Antibody mutations at the surface of HpaR

The target was HpaR, the homoprotocatechuate degradation operon regulator from Gammaproteobacteria.

Target sequence: MPKENEILSLLLVKARESAVSCVRPILAKHEITEQQWRVIRVLSDSEDINAQRLATDSCILSPSLSRILTRLSGDGIIIRKADKTDQRAQTIRLSAKGRRLHKKLLPLVEKEYQTLTKNVGKDTVNRLLPLLQKYSEYHPARPDA

Starting antibody Fv, with heavy chain (HC) and light chain (LC) each numbered sequentially: VH: QVQLVQSGAELKKPGSSVKVSCKASGYTFTVGYMNWVKQAPGQGLEWIGRIFPFDGDTHYNQDFKDKATLTVDKSTNTAYMELSSLRSEDTAVYYCARQRHGTLFDWGQGTLVTVSS VL: DIQMTQSPSTLSASVGDRVTITCKASENINNYLSWYQQKPGKAPKLLIYGASALRTGVPSRFSGSGSGTDFTLTISSLQPDDFATYYCGQRYYNTITFGQGTKVEVK

Structure prediction before any mutation:
């Protein structure tokens, strides 16, 4: 089990790289990194969210997320604002420029992933997706249970 | 958008069984755990278990492993919970709840099961 | 099992009050804690997941903090819609346990 988990962890990194590499050129053409794209994707589904939710949903650690948000804000892609009911709280949303960028890039990114699915095999991807979802929700049994 | 619609209230006698349904829509049923939660009258929440619809794999609260059986029908996007050997302490509202980010994000409206002689 | 203890069990408050509810875990659960709101006759509603992540559509007057064993739900300025029962729930291992609930009622 420990050996298999170490092998699986490395395979997940390699599999992620295989998937991300297919969209990286399109994102780079628009000066967007894959991490920035994950932030934009999460924000596209919401009006205003706090930074803790954004870190969780994008799978980006808080120090890295802080740097990404500073860059995206400087590029006019996101808006940070004080919470209307608590002036000390900060919320984040896409700007109008950010929403236009998302609308432009989304179909291009989806087309690249459709090509990847064809090359890997639709049956392989259809089996892999639910297993990865299950794996990402995994929690170990309590040791003394 | 995500909707979990549960079957209607049930009135049962002690010793019988009941099967509660939970029909899901607005998301891909096969890739999210479906959970079940009990709330006895005037009481708090108690987790029963969960099922992964893709492969039918289940995890039960130890207190319910001999009481509840979780199943799914992938063709109808419906989850089921069967309670056996009903007793008066099984009287409760039962909820289905969709798991996302390890948390119970979306809840059904609840199904009242009443066990009385 | 990981025991979740909420306090207080009942809280009387007025509109505009700052309300604080605490939840203590019997062992370290990192940030694997959620907060739920429930009104009579209704299903619970998720407010906060991952200890501090606010769900879409939940008013920003709700906030969560804490990690490890001690967690807090704060309502910065109580509104009429906020009178309800609140539950914490943990999912650190492969099971879920809930606190006993905190009823927030009109003073």
């Amino acid at each position: 089990m420990p050996k298999e988990n170490e092998i699986l962890s490395l395979l997940l990194v390699k599999a992620r790289e295989s998937a991300v590499s297919c969209v990286r050129p399109i994102l780079a053409k628009h000066e967007i990194t894959e991490q920035q794209w994950r932030v934009i994707r999460v924000l596209s589904d919401s009006e205003d969210i706090n930074a803790q939710r954004l870190a969780t949903d994008s799978c980006i650690l808080s120090p890295s997320l802080s740097r990404i948000l500073t860059r995206l804000s400087g590029d006019g892609i996101i808006i940070r604002k004080a919470d209307k009911t608590d002036q000390r709280a900060q919320t984040i949303r896409l700007s109008a420029k950010g929403r236009r960028l998302h609308k432009k890039l989304l179909p291009l990114v989806e087309k690249e992933y459709q090509t990847l699915t064809k090359n890997v095999g639709k049956d392989t991807v259809n089996r892999l997706l639910p297993l990865l979802q299950k794996y990402s929700e995994y929690h170990p049994a309590r040791p003394d249970a | 958008q995500v909707q979990l619609v549960q079957s209607g209230a049930e009135l049962k006698k002690p010793g019988s069984s009941v099967k509660v349904s939970c029909k899901a829509s607005g998301y891909t049923f096969t890739v999210g755990y479906m959970n079940w939660v009990k709330q006895a009258p005037g009481q708090g929440l108690e987790w029963i278990g969960r099922i992964f619809p893709f492969d039918g794999d289940t995890h039960y609260n130890q207190d319910f492993k001999d009481k509840a059986t979780l199943t799914v029908d992938k063709s109808t996007n419906t989850a089921y919970m069967e309670l056996s050997s009903l007793r008066s302490e099984d009287t409760a509202v039962y909820y289905c709840a969709r798991q996302r980010h390890g948390t119970l994000f979306d809840w059904g409206q609840g199904t009242l099961v009443t066990v009385s002689s | 099992d990981i025991q979740m203890t909420q306090s207080p069990s009942t809280l009387s408050a007025s509109v505009g009050d700052r309300v604080t509810i605490t939840c203590k875990a019997s062992e370290n659960i990192n940030n694997y804690l959620s907060w739920y709101q429930q009104k009579p006759g209704k299903a619970p509603k998720l407010l906060i997941y991952g200890a501090s992540a606010l769900r879409t559509g939940v008013p920003s007057r709700f906030s969560g903090s804490g990690s490890g064993t001690d967690f807090t739900l704060t309502i910065s300025s109580l509104q009429p819609d906020d009178f309800a029962t609140y539950y914490c729930g943990q999912r650190y291992y492969n099971t879920i346990t809930f606190g006993q609930g905190t009823k927030v009622e009109v003073k």

Every structure and effect described here was predicted by computer and judged where the two proteins meet, and none was measured.

We begin with LC Y49G/A53I, which made the modelled interaction much weaker than in the starting antibody, our working design. LC Tyr49, a framework residue beside CDR-L2, had rested against target Arg53 and Thr56 and hydrogen-bonded to target Arg53 and Asp57. LC Ala53 had also touched that arginine. Glycine removed the whole side chain at one position while isoleucine added bulk at the other. The mutant could not be placed reliably on the target, so its new contacts were unknown, and either mutation could have been responsible.

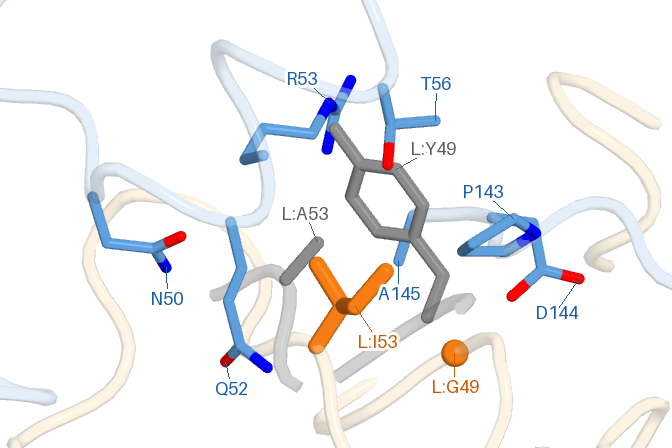
LC Y49G/A53I near target Asn50, Gln52, Arg53 and Thr56, with old side chains in gray, new ones in orange and target residues in blue. The close-ups each come from a single predicted structure, whose polar contacts are dashed; the text counts only contacts that most of the models share.

With HC F52L and LC Y92I, predicted affinity fell sharply. HC Phe52 in CDR-H2 had lain against target Pro130 and Lys134, whereas LC Tyr92 in CDR-L3 had only grazed target His139 and Pro140. A flat ring suits a proline and the hydrocarbon stem of a lysine, which made the phenylalanine a plausible suspect. But the binding arrangement was uncertain, and the two mutations could not be separated.

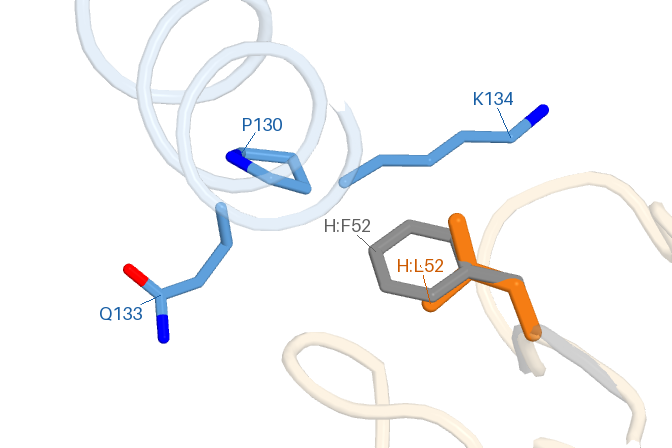
HC F52L laid onto the earlier pose, beside target Pro130, Gln133 and Lys134.

LC Y49K on its own scored below the working design. The tyrosine's ring and hydroxyl gave way to a flexible, positively charged chain. You might imagine that lysine pairing with target Asp57, but it would also sit near the like charge of target Arg53. No dependable complex emerged to show either effect.

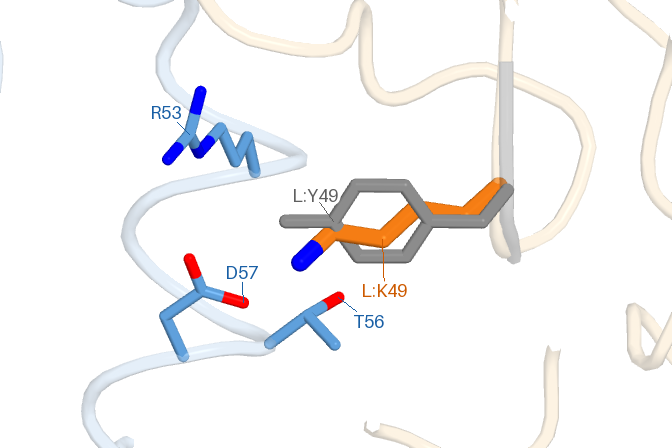
LC Y49K laid onto the earlier pose, with target Arg53, Thr56 and Asp57.

Next came HC D57Y, which was computed to be unfavorable. This CDR-H2 aspartate had lain against target Lys134 and formed a salt bridge with it, as had its neighbor HC Asp55. The mutant's position on the target was unresolved, but the likely lesson was that a neutral ring could not stand in for the negative charge.

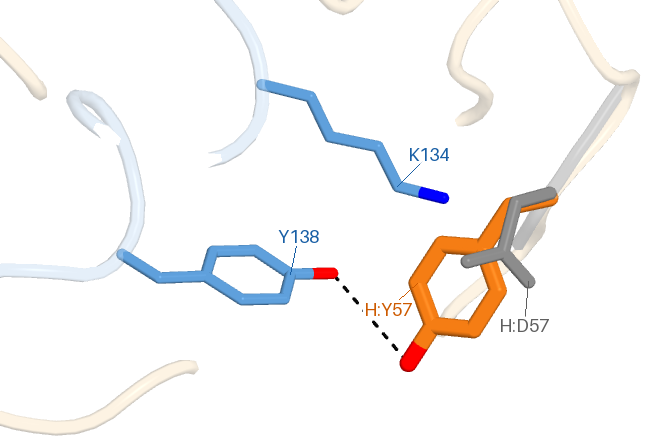
HC D57Y with target Lys134 and Tyr138.

The triple mutation LC E27Q/R91E/Y92F decreased predicted affinity. Here we were at the target's C-terminal loop, where LC Glu27 in CDR-L1 had made a salt bridge to Arg142 and LC Arg91 in CDR-L3 had touched and hydrogen-bonded to His139. The design neutralized the first charge, reversed the second and took the hydroxyl off the lightly engaged LC Tyr92. Without a trustworthy model of the complex, the cost could not be divided among them.

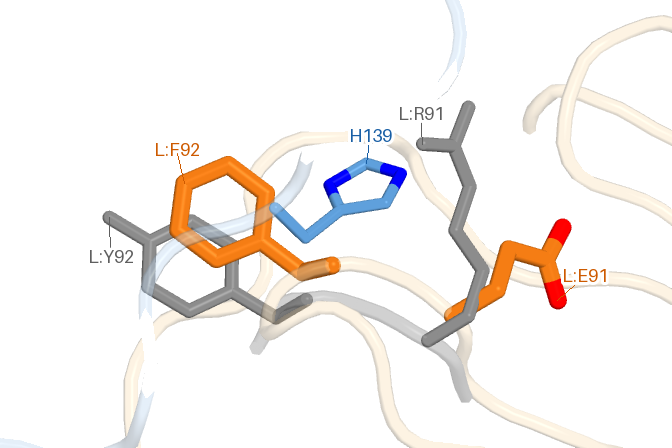
LC R91E/Y92F laid onto the earlier pose, next to target His139.

LC Y49T weakened the modelled interaction. Threonine kept a hydroxyl, but on a far shorter side chain. Although the new contacts could not be established, that hydroxyl probably could not reach target Arg53 and Asp57 as the tyrosine's had, and there was no ring to cover the surface.

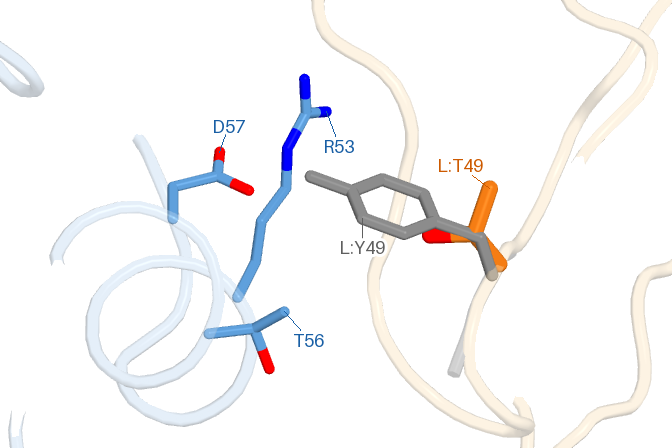
LC Y49T with target Arg53, Thr56 and Asp57.

HC D55E with LC Y49M/N94D scored far below the working design. Glutamate kept the charge that had paired with target Lys134 but lengthened its reach. Methionine offered neither the ring nor the hydroxyl of LC Tyr49. Aspartate put a charge on LC Asn94 in CDR-L3, which had nestled against target His139, Pro140 and Ala141, with a main-chain hydrogen bond to the proline. Several patches changed at once, and the prediction gave no clear arrangement from which to pick a cause.

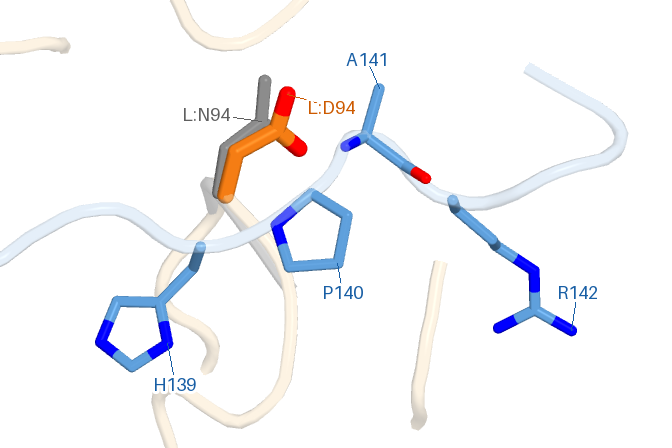
LC N94D laid onto the earlier pose, beside target His139, Pro140, Ala141 and Arg142.

For HC V31L/F52M with LC S52I, predicted affinity went down. HC Val31 in CDR-H1 had touched target Pro130 and Gln133, next to the patch covered by HC Phe52. LC Ser52 in CDR-L2 had sat against target Gln52, with a backbone hydrogen bond to target Asn50. All the replacements were hydrophobic, so greasiness alone was apparently not enough, though how this mutant sat on the target remained in doubt.

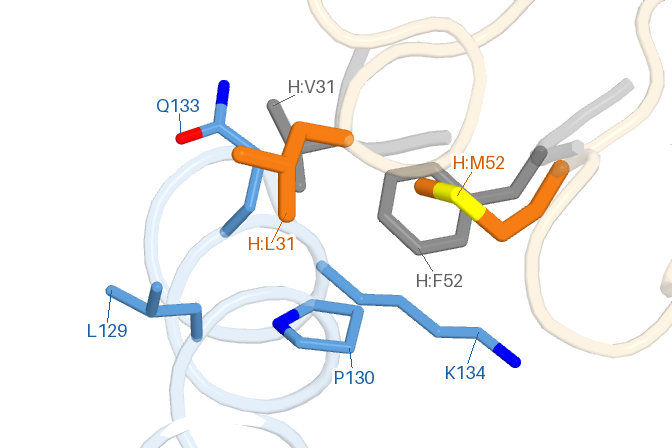
HC V31L/F52M with target Leu129, Pro130, Gln133 and Lys134.

HC Y33H/F52W with LC L54M was computed to be strongly unfavorable. HC Tyr33 in CDR-H1 had leaned on target Lys134 and Glu137, so the design shrank one ring beside that lysine and enlarged another. LC Leu54 in CDR-L2 had only brushed target Asn50 and Arg53. Ring size and shape may have mattered along this helix, but with no reliable placement and three simultaneous mutations, that stayed a guess.

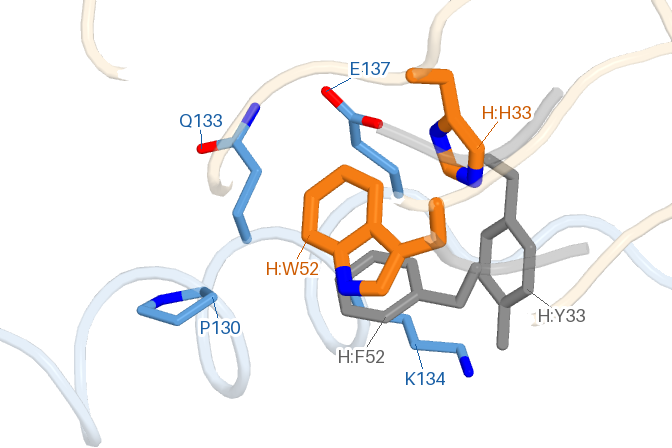
HC Y33H/F52W with target Pro130, Gln133, Lys134 and Glu137.

The single mutation LC N94T scored below the working design. The asparagine's hydrogen bond to target Pro140 had run between main chains, so in principle threonine could have kept it. Perhaps the asparagine side chain fitted the surface from target His139 to Ala141 better, but the model was too uncertain to say.

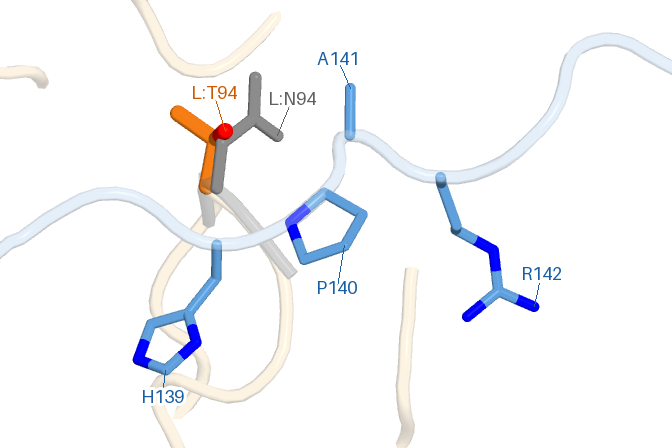
LC N94T with target His139, Pro140, Ala141 and Arg142.

With LC Y49L, the modelled interaction grew weaker. Leucine made only glancing contact with target Arg53. The tyrosine's hydrogen bonds and its contact with target Thr56 were gone, and although HC Phe105 now touched target Arg53, that did not make up the difference. Together with lysine and threonine, this suggested that the site needed a ring and a far-reaching hydroxyl in the same residue.

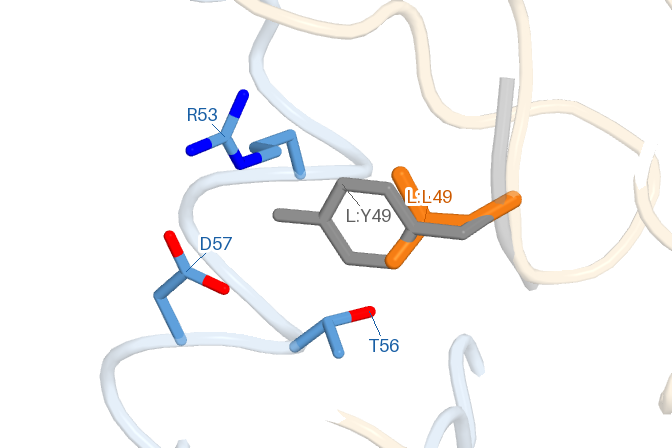
LC Y49L with target Arg53, Thr56 and Asp57.

HC V31Y increased predicted affinity. The tyrosine kept the valine's contacts with target Pro130 and Gln133 and extended to target Leu129. The larger ring probably covered hydrophobic helix surface that valine had left open. Leucine had been tried here only alongside other mutations, so it offered no fair comparison. This became the working design.

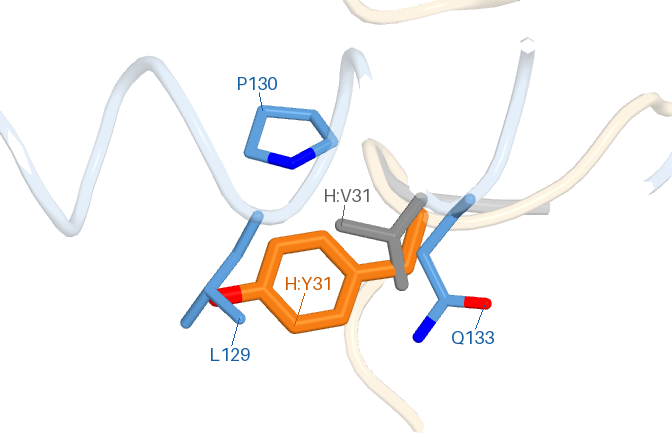
HC V31Y with target Leu129, Pro130 and Gln133.

On that background, HC G102H with LC S52A strengthened the modelled interaction. HC Gly102 in CDR-H3 had offered only a backbone hydrogen bond to target Glu137. Histidine kept that bond, settled against target Glu137 and His139, and hydrogen-bonded to His139, while LC Arg91 lost a hydrogen bond to the same residue. LC Ala52 preserved the serine's contacts with target Asn50 and Gln52. The new contacts pointed toward the histidine, though it was not tested alone. Both mutations were carried forward.

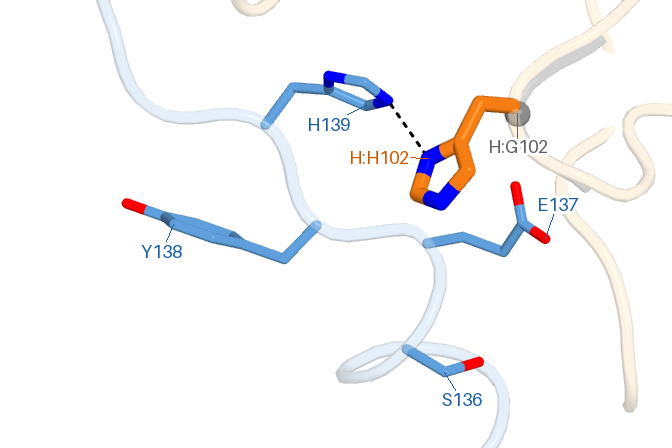
HC G102H with target Ser136, Glu137, Tyr138 and His139.

HC R50Q/F54Y with LC T56Q scored above that working design. In CDR-H2, HC Arg50 had scarcely reached target His139, and glutamine made no lasting contact. HC Tyr54 covered target Pro130 and Leu131 just as phenylalanine had. In CDR-L2, LC Gln56 kept the threonine's hydrogen bond to target Arg53 and also reached target Ser46. That extra reach may have helped, as may removing a positive charge from the loop facing target Lys134, but no mutation was isolated. All three joined the working design.

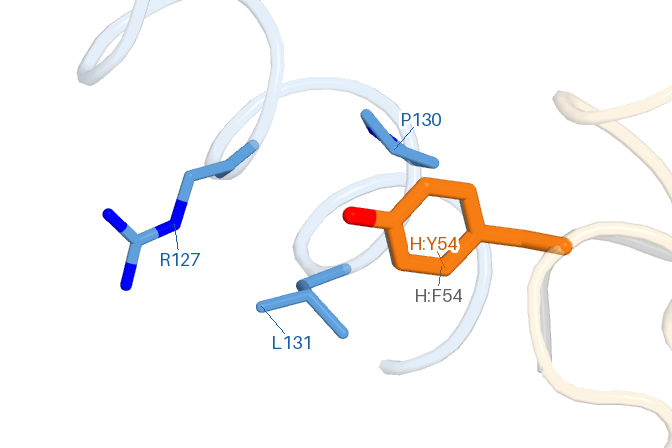
HC F54Y with target Arg127, Pro130 and Leu131.

LC Y49V/N94S was computed to be unfavorable against this updated design. LC Tyr49 had by now been touching target Thr56 and hydrogen-bonding to target Asp57, and valine kept no stable contact at all. LC Ser94 retained the main-chain bond to target Pro140 but lay against only His139. HC His101 also stopped resting on target Asp57, and LC Leu54 lost a backbone bond to target Asn50. A new bond from HC Gln99 to the backbone of target Glu137 did not compensate. Both smaller side chains seemed to leave target surface uncovered.

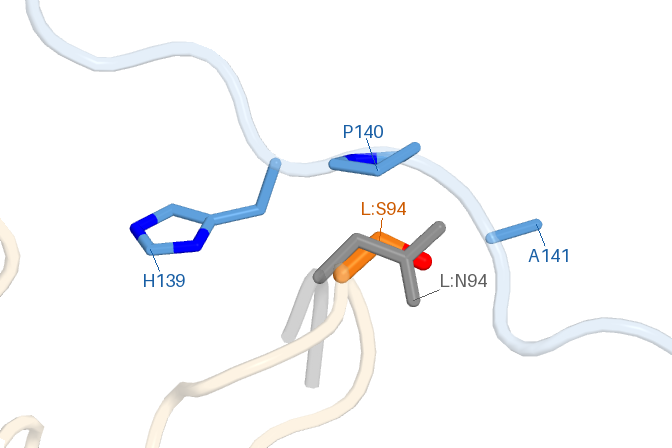
LC N94S with target His139, Pro140 and Ala141.

HC F52L with LC E27D made predicted affinity drop steeply. Locally, little looked amiss: HC Leu52 touched target Pro130, Lys134 and now Gln133, and LC Asp27 lay against target Arg142 and kept the salt bridge. But the whole antibody shifted. HC Tyr31 came off target Pro130, HC Tyr33 off Lys134, and HC Tyr54 off Leu131. In exchange, HC Gly32 gained a backbone bond to target Gln133, HC Tyr54 met target Asn126, and HC Arg100 paired with target Asp45. Either mutation might have caused the shift, which suggested that keeping a residue's own contacts did not protect those of its neighbors.

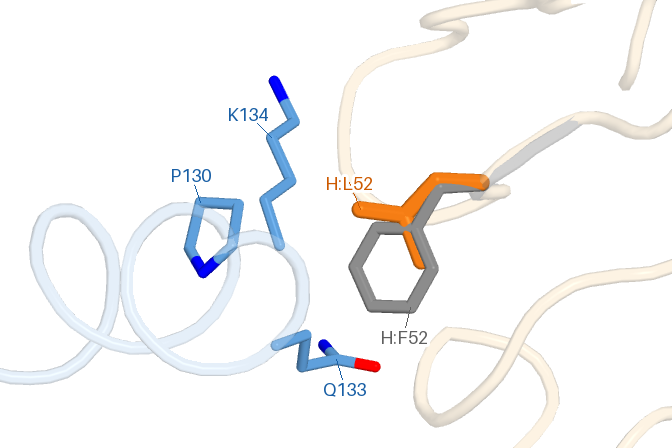
HC F52L, with the old binder laid onto the new pose, beside target Pro130, Gln133 and Lys134.

HC Y31H left predicted affinity essentially unchanged. Histidine stayed against target Pro130 but gave up the tyrosine's contacts with Leu129 and Gln133. The contacts did not explain the tie, although a ring over the proline may have mattered more than reaching the leucine. The working design kept its tyrosine.

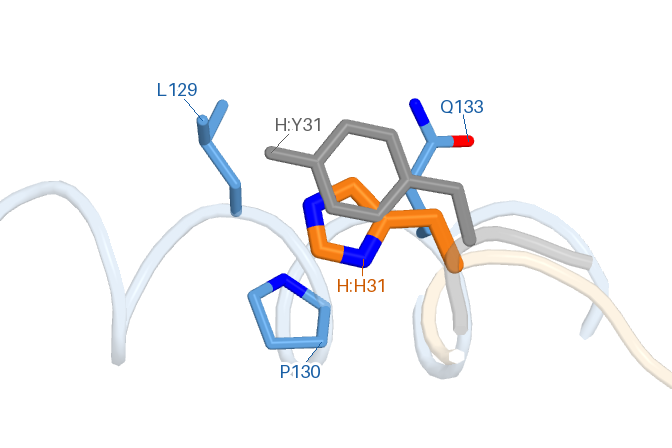
HC Y31H with target Leu129, Pro130 and Gln133.

The best design overall carried HC V31Y/R50Q/F54Y/G102H and LC S52A/T56Q. It scored far above the starting antibody, and its interface was predicted with confidence.

Its sequence was: VH: QVQLVQSGAELKKPGSSVKVSCKASGYTFTYGYMNWVKQAPGQGLEWIGQIFPYDGDTHYNQDFKDKATLTVDKSTNTAYMELSSLRSEDTAVYYCARQRHHTLFDWGQGTLVTVSS VL: DIQMTQSPSTLSASVGDRVTITCKASENINNYLSWYQQKPGKAPKLLIYGAAALRQGVPSRFSGSGSGTDFTLTISSLQPDDFATYYCGQRYYNTITFGQGTKVEVK

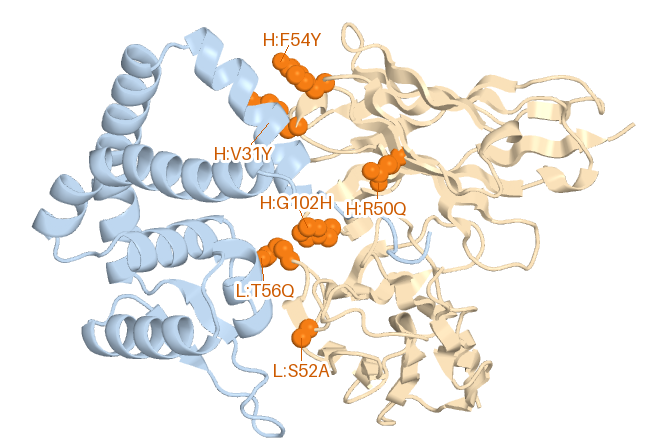
The whole final complex, with the target in pale blue, the antibody in pale orange and side chains that differ from the start as orange spheres.

So what did HpaR want from a binder? Along the target helix from Leu129 to Glu137, the predictions favored aromatic cover: tyrosine or histidine at HC 31, with Tyr33, Phe52 and Tyr54 alongside. They also favored negative charge beside target Lys134, supplied by HC Asp55 and Asp57. Around target Glu137 and His139, the best model used hydrogen-bonding residues, HC Gln99, His101 and His102. It held the target's C-terminal loop with LC Arg91, Tyr93 and Asn94, and met target Arg142 with LC Glu27. At the patch around target Arg53, Thr56 and Asp57, the predictions favored tyrosine at LC 49, accompanied in the best design by small residues at LC 52 and 53 and glutamine at LC 56.

The clearest things to avoid, on these predictions, were replacing LC Tyr49, putting threonine at LC 94 and trading the charge of HC Asp57 for a ring. Every design that replaced HC Phe52 also scored lower, though always in company with other mutations. The computed gains came from designs that kept those anchors and extended side chains onto neighboring target surface.